# Nanobody variants against an Aphanomyces dynein light chain

The site on this Aphanomyces dynein light chain posed a mixed chemical problem: nonpolar side chains from a helix and a neighboring strand lay among polar groups and acidic residues. A nanobody had to cover the oily surface while leaving the polar groups with partners or access to water. All structures and binding effects described here were computed, and none was tested by experiment.

Target sequence: MTTRENNKQLETDMDEHGDMKSDVLNQAAVAMEQFSEEKEISKHLKTWLEEKYGPTWHCIVGSEYKTSFTYESKNFIKFNVGKKCITLFRHS

Starting nanobody sequence: QLQLVESGGGLVQAGGSMRLSCAASRNIKLYSMGWHRQAPGKQRELVAKILIQYTYYADSVKGRFTISRDNTKNTVYLQMNSLKVEDTAVYYCAARDMRSNEDYWGQGTQVTVSS

In silico complex, binder last:
Amino acid sequence: MTTRENNKQLETDMDEHGDMKSDVLNQAAVAMEQFSEEKEISKHLKTWLEEKYGPTWHCIVGSEYKTSFTYESKNFIKFNVGKKCITLFRHS
Amino acid sequence: QLQLVESGGGLVQAGGSMRLSCAASRNIKLYSMGWHRQAPGKQRELVAKILIQYTYYADSVKGRFTISRDNTKNTVYLQMNSLKVEDTAVYYCAARDMRSNEDYWGQGTQVTVSS
């Protein structure tokens, strides 16, 4: 199994050609380098997205969890960086 | 400034394999890395990129090319298998700083695939 298998752990309905998907992945890598605590990582990502794209974003960072939520179309992403699973979505 | 130096290009027969390397002048952990290519008279096109562990490939190379990175060696690779004459181009290593969104480019390495 190759690098394609890592892409199967990326779940999103963000536009393939938009900047938001790459922005989130970039900022997750930056936050993981800057902070060790999951609470600080989630706060950074939520705040960064709200500053750039407007309110209201929610962020969950952990190792293993199940979720159920409503979100605005094109504003959902779930992915892994190392051992952490990061979920971001927008909903007022 | 990030400097990128490509190596590994040259002449290869169609159906053959070749591995390109891109050495970076500093740690590449917070850079997204990629390979682009430009054939004579054509626009430069994305071939492959790697962002964290997530990869993307142009349809024309999918299944034949593999991008990888070794952050401990500050190096990015492009493994090219089942080469076609159409793969002939100058291949450029590219990097984007995740923090600033600034782009950096290597000087390129020529890959020539003969029939």
């Amino acid at each position: 199994m190759t690098t394609r298998e890592n892409n199967k752990q990326l779940e999103t309905d963000m536009d393939e050609h938009g900047d938001m998907k790459s922005d989130v992945l970039n900022q997750a890598a930056v936050a993981m380098e800057q902070f060790s605590e999951e609470k600080e990582i989630s706060k950074h990502l939520k705040t960064w997205l709200e500053e750039k794209y407007g309110p209201t974003w929610h962020c969950i960072v952990g190792s293993e969890y199940k979720t159920s939520f409503t979100y605005e179309s094109k504003n959902f992403i779930k992915f892994n960086v190392g051992k952490k699973c990061i979920t971001l979505f927008r909903h007022s | 400034q990030l400097q990128l130096v490509e190596s590994g290009g040259g002449l290869v027969q169609a159906g053959g394999s070749m591995r390109l390397s891109c050495a970076a002048s500093r740690n590449i952990k917070l850079y997204s890395m990629g390979w682009h290519r430009q054939a004579p008279g054509k626009q430069r096109e994305l071939v492959a990129k790697i962002l964290i562990q997530y990869t993307y490939y142009a349809d024309s190379v999918k299944g034949r090319f593999t991008i990888s990175r070794d952050n401990t060696k500050n190096t990015v690779y492009l493994q090219m298998n089942s080469l076609k004459v159409e793969d002939t181009a100058v291949y450029y290593c590219a990097a984007r700083d995740m923090r600033s969104n600034e782009d950096y480019w290597g000087q390129g390495t020529q890959v020539t695939v003969s029939s």

Numbering is sequential along each chain and follows no antibody scheme. Each variant carried one change to the running best, which at first was the starting nanobody.

## 1. Tyrosine 57 to leucine

Tyr57, in the binder's CDR2, hydrogen-bonded to target Thr3. Predicted binding after the change to leucine was worse than that of the running best. The variant could not be placed reliably on the target. Leucine has no hydroxyl, so loss of the hydrogen bond was a plausible cause.

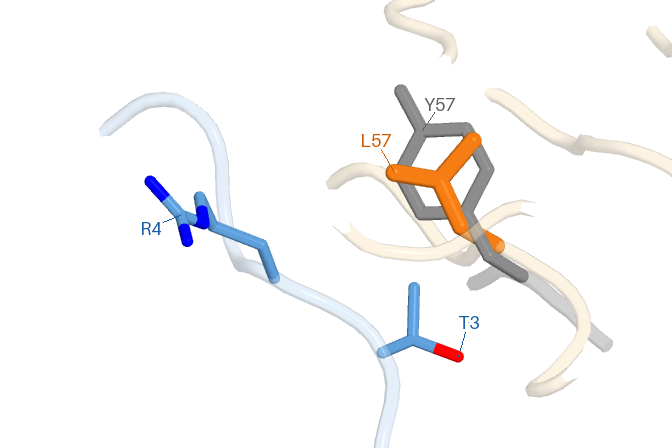
Tyrosine 57 to leucine, with the old side chain in gray, the new one in orange, and target Thr3 and Arg4 in blue. The close-ups each come from a single predicted structure, whose polar contacts are dashed; the text goes by what most predictions agree on, which may be fewer bonds.

## 2. Leucine 30 to phenylalanine

Binder Leu30, in CDR1, rested against Ala29, Val30 and Glu33 of the target helix. The computed consequence of changing it to phenylalanine was weakened binding. The new contacts were uncertain, but a rigid ring may have fitted the helix less well than the smaller leucine.

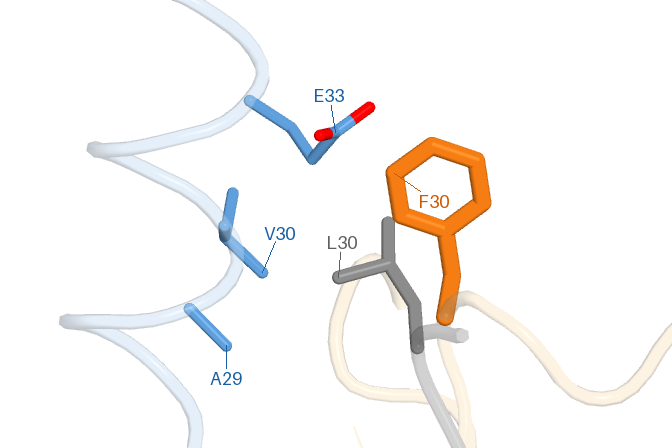
Leucine 30 to phenylalanine, beside target Ala29, Val30 and Glu33.

## 3. Methionine 98 to glutamine

Binder Met98, in CDR3, lay against target Asn26 and Ala29. With glutamine there, the binder's hold was expected to loosen. No dependable arrangement emerged. Glutamine has a similar reach, but its polar amide was probably a poorer cover for the methyl group of target Ala29.

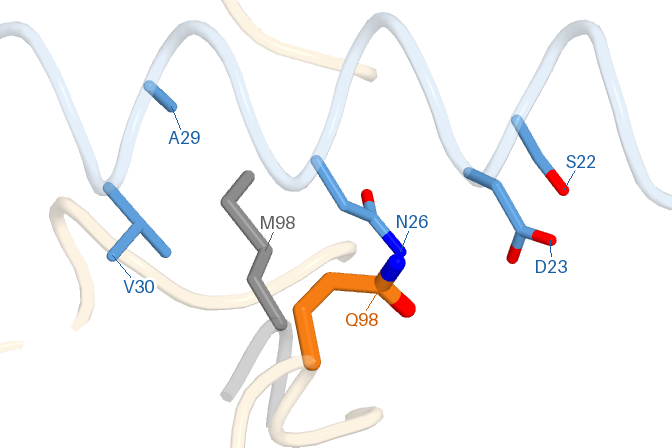
Methionine 98 to glutamine, overlaid on the earlier pose near target Asn26 and Ala29.

## 4. Tyrosine 54 to tryptophan

Binder Tyr54, in CDR2, touched target Asn6, Asn7, Leu10, Leu25 and Phe79, and hydrogen-bonded to the backbone of Asn80. The tryptophan variant was predicted to bind more weakly than the running best. Its placement was unresolved. The larger ring may have been unable to preserve both the packing and the hydrogen bond.

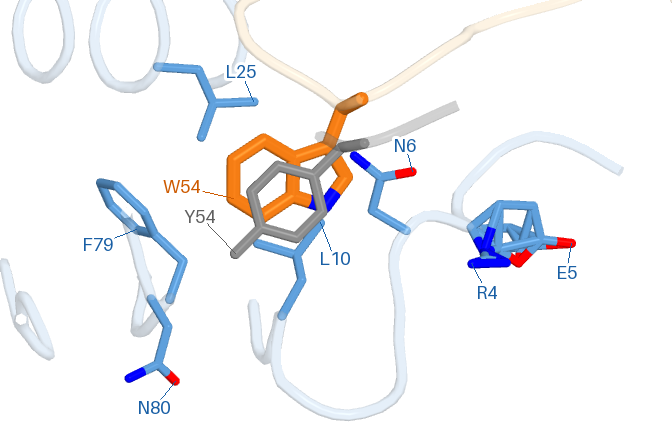
Tyrosine 54 to tryptophan, among target Leu10, Leu25, Phe79 and Asn80.

## 5. Tyrosine 56 to aspartate

Binder Tyr56, in CDR2, had no consistent contact with the target. Aspartate there made a better predicted binder, and the change was carried forward. The new carboxylate lay near target Glu16, a like charge that would ordinarily repel it, so the contacts did not explain the gain.

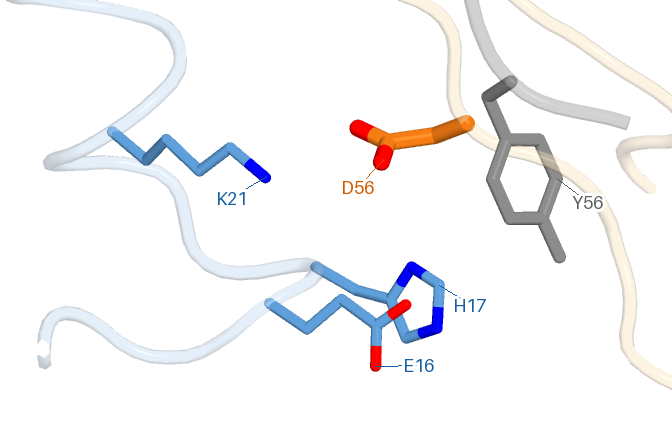
Tyrosine 56 to aspartate, near target Glu16, His17 and Lys21.

## 6. Serine 32 to isoleucine

Binder Ser32, in CDR1, made no lasting contact with the target. Modeled binding after the change to isoleucine was better than that of the running best, and the change was kept. Ile32 only grazed target Ser22 and Asn26, while binder Met98 gained a backbone hydrogen bond to target Asn26. The added bulk may have helped to position CDR3.

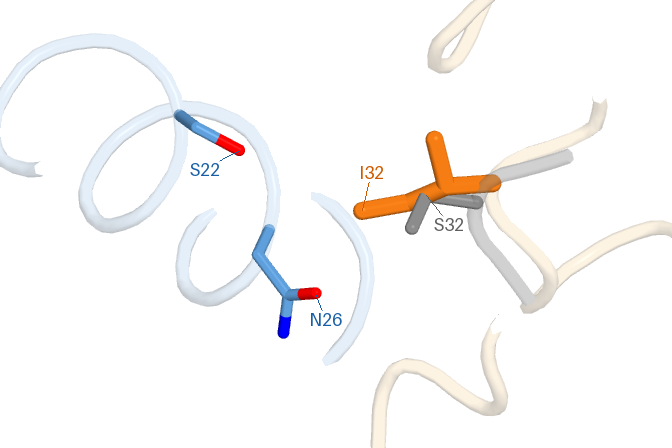
Serine 32 to isoleucine, beside target Ser22 and Asn26.

## 7. Leucine 51 to aspartate

Binder Leu51, in CDR2, sat against target Leu25 and Asn26. The predicted consequence of aspartate was greatly weakened binding. The complex had no trustworthy geometry. Burying a carboxylate beside target Leu25 would probably have cost both hydration and nonpolar packing.

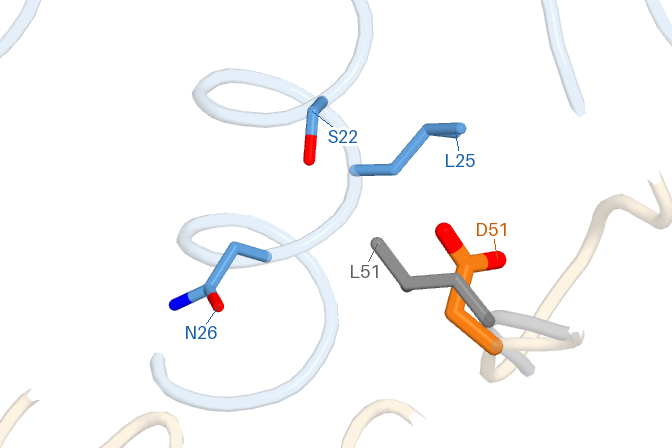
Leucine 51 to aspartate, overlaid on the earlier pose near target Ser22, Leu25 and Asn26.

## 8. Leucine 30 to tyrosine

In the running best, binder Leu30 touched target Ala29 and Glu33. With tyrosine present, the hold was expected to loosen sharply. The new contacts could not be established. Together with the phenylalanine result, this suggested that aromatic bulk fitted poorly against this stretch of helix.

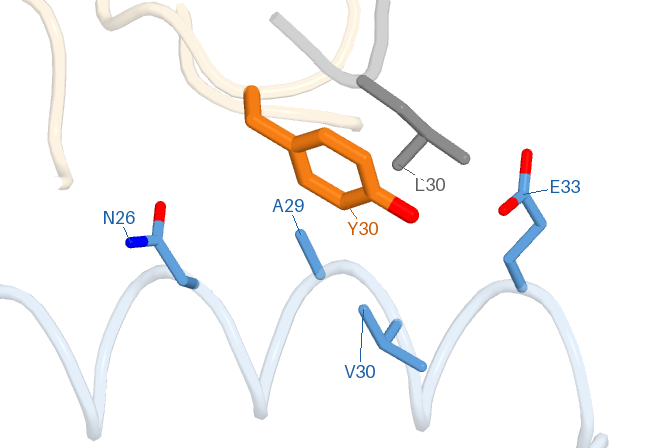
Leucine 30 to tyrosine, beside target Ala29, Val30 and Glu33.

## 9. Glutamine 53 to glutamate

Binder Gln53, in CDR2, hydrogen-bonded to the backbone of target Asn80. The glutamate variant was predicted to bind far more weakly than the running best. Glu53 merely brushed target Asn6, Asn7, Lys8 and Asn80, and the bond was gone. An amide can donate a hydrogen bond to a backbone carbonyl whereas a carboxylate cannot, which likely accounted for the loss.

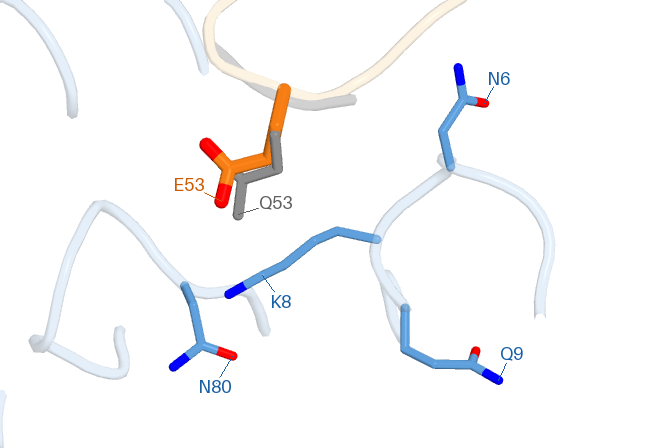
Glutamine 53 to glutamate, near target Asn6, Lys8 and Asn80.

## 10. Tyrosine 54 to glutamine

Binder Tyr54 nestled against target Leu10, Leu25 and Phe79 while bonding to the Asn80 backbone. Glutamine there made a much poorer predicted binder, with no well-defined position on the target. Although glutamine can form hydrogen bonds, it presumably could not replace the ring's broad nonpolar face.

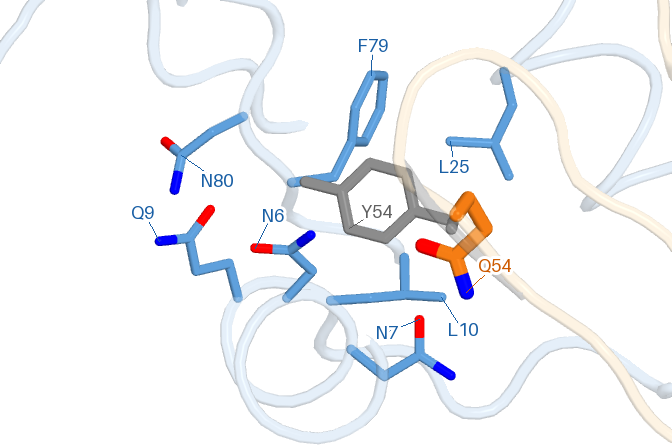
Tyrosine 54 to glutamine, overlaid on the earlier pose among target Leu10, Leu25, Phe79 and Asn80.

## 11. Methionine 98 to glutamine

This change was repeated on the newer running best, where binder Met98 touched target Asn26 and Ala29 and made a backbone hydrogen bond to Asn26. Computed binding was far worse than that of the running best. The geometry was again uncertain, and the result again pointed to a preference for a nonpolar side chain.

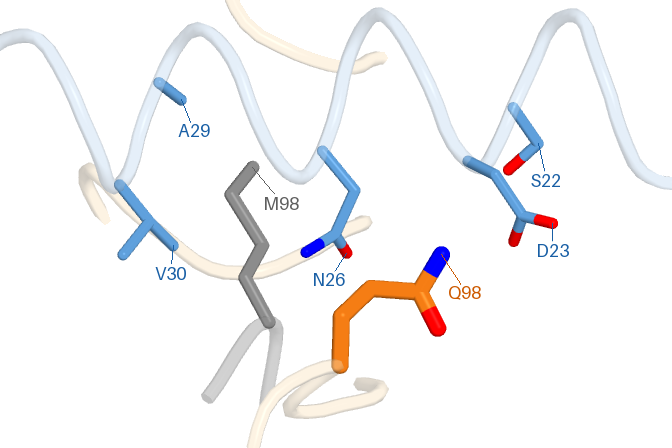
Methionine 98 to glutamine, superimposed on the earlier pose beside target Asn26, Ala29 and Val30.

## 12. Arginine 99 to methionine

Binder Arg99, in CDR3, made only glancing contact with target Val30. The modeled consequence of methionine was greatly weakened binding, and no reliable complex emerged. So light a contact did not explain the loss, though arginine's charge may have mattered near the acidic residues of the target helix.

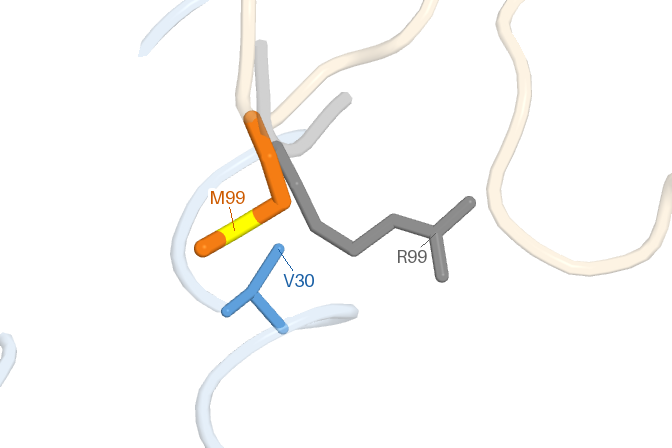
Arginine 99 to methionine, overlaid on the earlier pose near target Val30.

## 13. Leucine 51 to isoleucine

Binder Leu51 lay against target Leu25 and Asn26. With isoleucine present, the hold was expected to tighten greatly, and this variant became the running best. Ile51 pressed against target Ser22 and Leu25. Elsewhere, binder Ile32 settled onto target Asn26, binder Lys49 hydrogen-bonded to target Ser22, and binder Asp56 met target His17. Moving the side-chain branch nearer the backbone may have seated the whole face more snugly while keeping this position nonpolar.

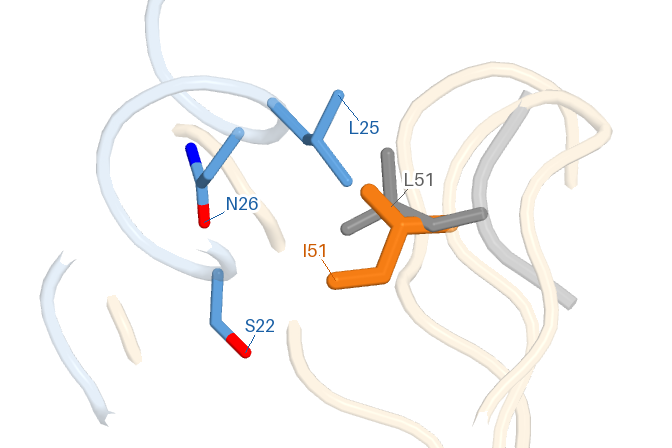
Leucine 51 to isoleucine, beside target Ser22, Leu25 and Asn26.

## 14. Leucine 30 to arginine

Binder Leu30 still covered target Ala29 and Glu33. The arginine variant was predicted to bind far more weakly than the running best. Arg30 lay along target Glu33 and formed a salt bridge with it, but left Ala29. Binder Arg99 gained packing against target Val30, while binder Asp56 lost its packing against target His17. The salt bridge apparently could not make up for leucine's compact nonpolar fit.

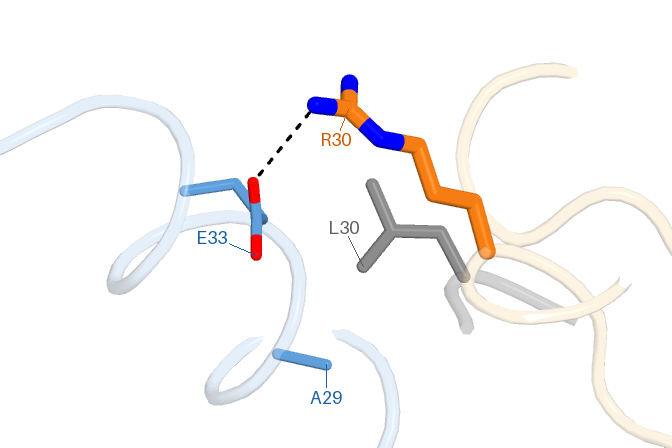
Leucine 30 to arginine, beside target Ala29 and Glu33.

## 15. Lysine 49 to alanine

Binder Lys49, in CDR2, hydrogen-bonded to target Ser22. Alanine there made a poorer predicted binder and had no persistent target contact. Binder Tyr54 and Thr55 picked up target Asn6 and Thr3, respectively, but binder Asp56 and Asp59 lost contacts with target His17, and Asp59 no longer lay near target Glu16. Lysine may have both anchored the helix and offset the local negative charge.

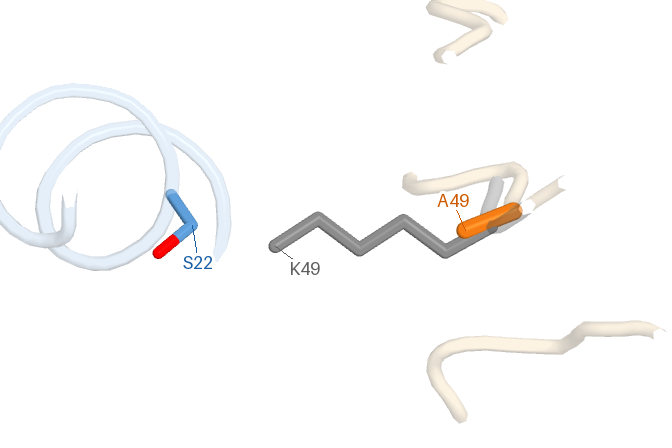
Lysine 49 to alanine, near target Ser22.

## 16. Tyrosine 54 to histidine

Binder Tyr54 retained its contacts with target Leu10, Leu25, Phe79 and the Asn80 backbone. Predicted binding after the change to histidine was far worse than that of the running best. The variant's placement was doubtful. A smaller, more polar ring probably could not span the nonpolar patch and still reach the strand.

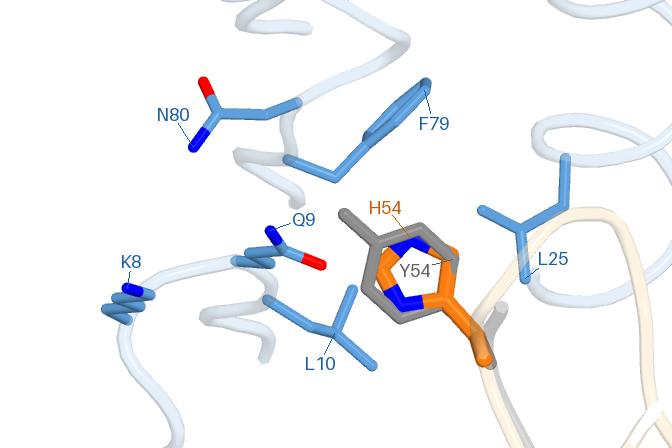
Tyrosine 54 to histidine, among target Leu10, Leu25, Phe79 and Asn80.

## 17. Arginine 99 to leucine

Binder Arg99 only skimmed target Val30. The computed consequence of leucine was greatly weakened binding. Leu99 made fuller contact with target Val30, but binder Asp56 lost its packing against target His17. As with methionine, removing the positive charge may have cost more than a nonpolar side chain could return.

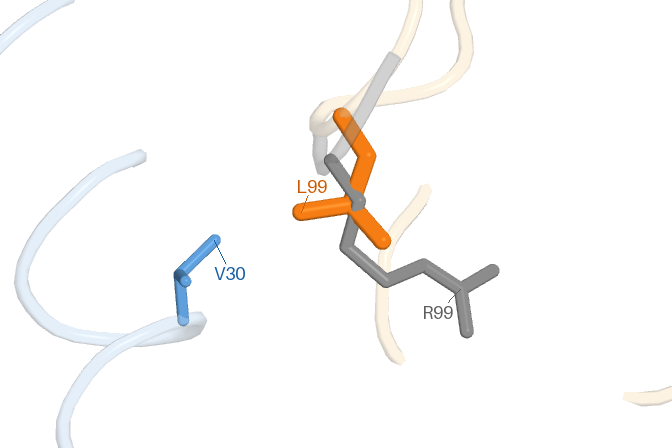
Arginine 99 to leucine, beside target Val30.

## 18. Tyrosine 54 to aspartate

Binder Tyr54 linked the target's Leu10, Leu25 and Phe79 patch to its Asn80 backbone. With aspartate present, the hold was expected to loosen severely. No credible binding arrangement was found. A short, charged side chain likely left the patch uncovered and was itself costly to bury.

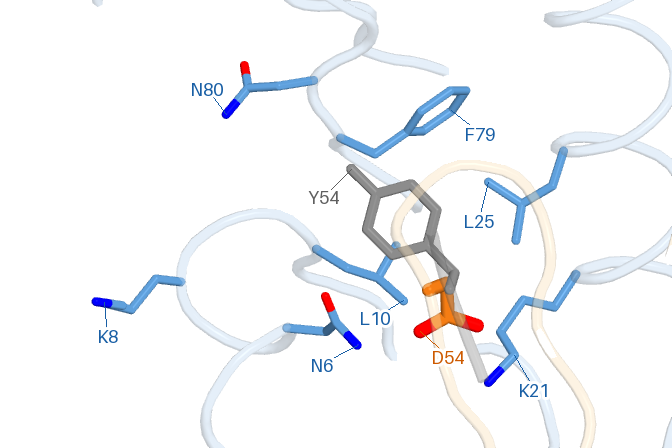
Tyrosine 54 to aspartate, among target Leu10, Leu25, Phe79 and Asn80.

## 19. Isoleucine 51 to asparagine

Binder Ile51 rested on target Ser22 and Leu25. The asparagine variant was predicted to bind far more weakly than the running best, and its contacts remained undefined. Since neutral asparagine fared badly, as aspartate had, the common problem was probably the loss of nonpolar packing.

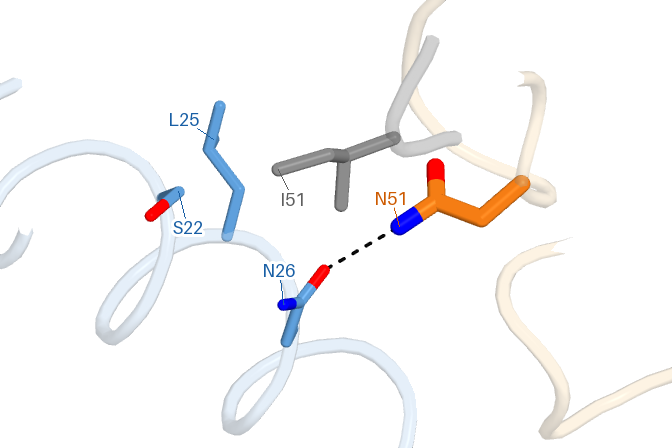
Isoleucine 51 to asparagine, near target Ser22, Leu25 and Asn26.

## The best design and what the predictions favored

Variant 13 was the best overall, with far better predicted binding than the start and a confidently modeled interface. It combined tyrosine 56 to aspartate, serine 32 to isoleucine and leucine 51 to isoleucine.

Final nanobody sequence: QLQLVESGGGLVQAGGSMRLSCAASRNIKLYIMGWHRQAPGKQRELVAKIIIQYTDYADSVKGRFTISRDNTKNTVYLQMNSLKVEDTAVYYCAARDMRSNEDYWGQGTQVTVSS

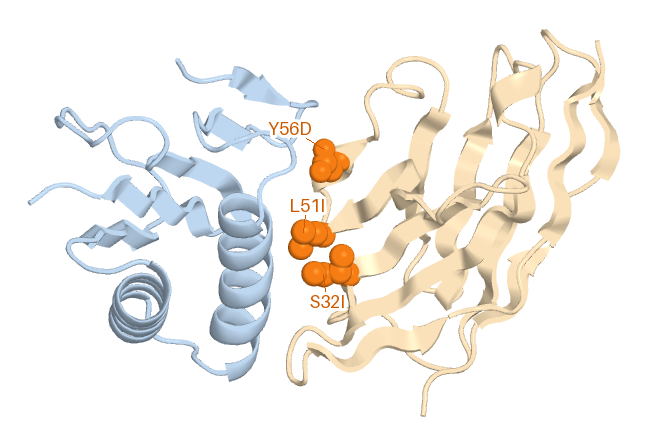
The final complex, with the target in pale blue, the binder in pale orange and the changed side chains as orange spheres.

The predictions favored closely fitted nonpolar side chains along the target helix: binder Leu30, Ile32, Ile51 and Met98. Shape mattered too, since isoleucine far outperformed its isomer at position 51. Toward the strand, they favored binder Tyr54 for covering target Leu10, Leu25 and Phe79, with both it and the neutral amide of binder Gln53 bonding to the target's Asn80 backbone.

Around that core, the preferred binder residues were Lys49, Asp56 and Arg99, although contacts explained the last two poorly. Binder Ile52 touched target Ala29 and Val81, and binder Lys29 and Lys62 formed salt bridges with target Glu33 and Glu16, respectively, but these positions were never varied.

In the binder, the predictions disfavored aromatic rings or arginine at 30, polar side chains at 51 and 98, glutamate at 53, leucine in place of Tyr57, removal of the basic side chain at 49 or 99, and every replacement tried for Tyr54.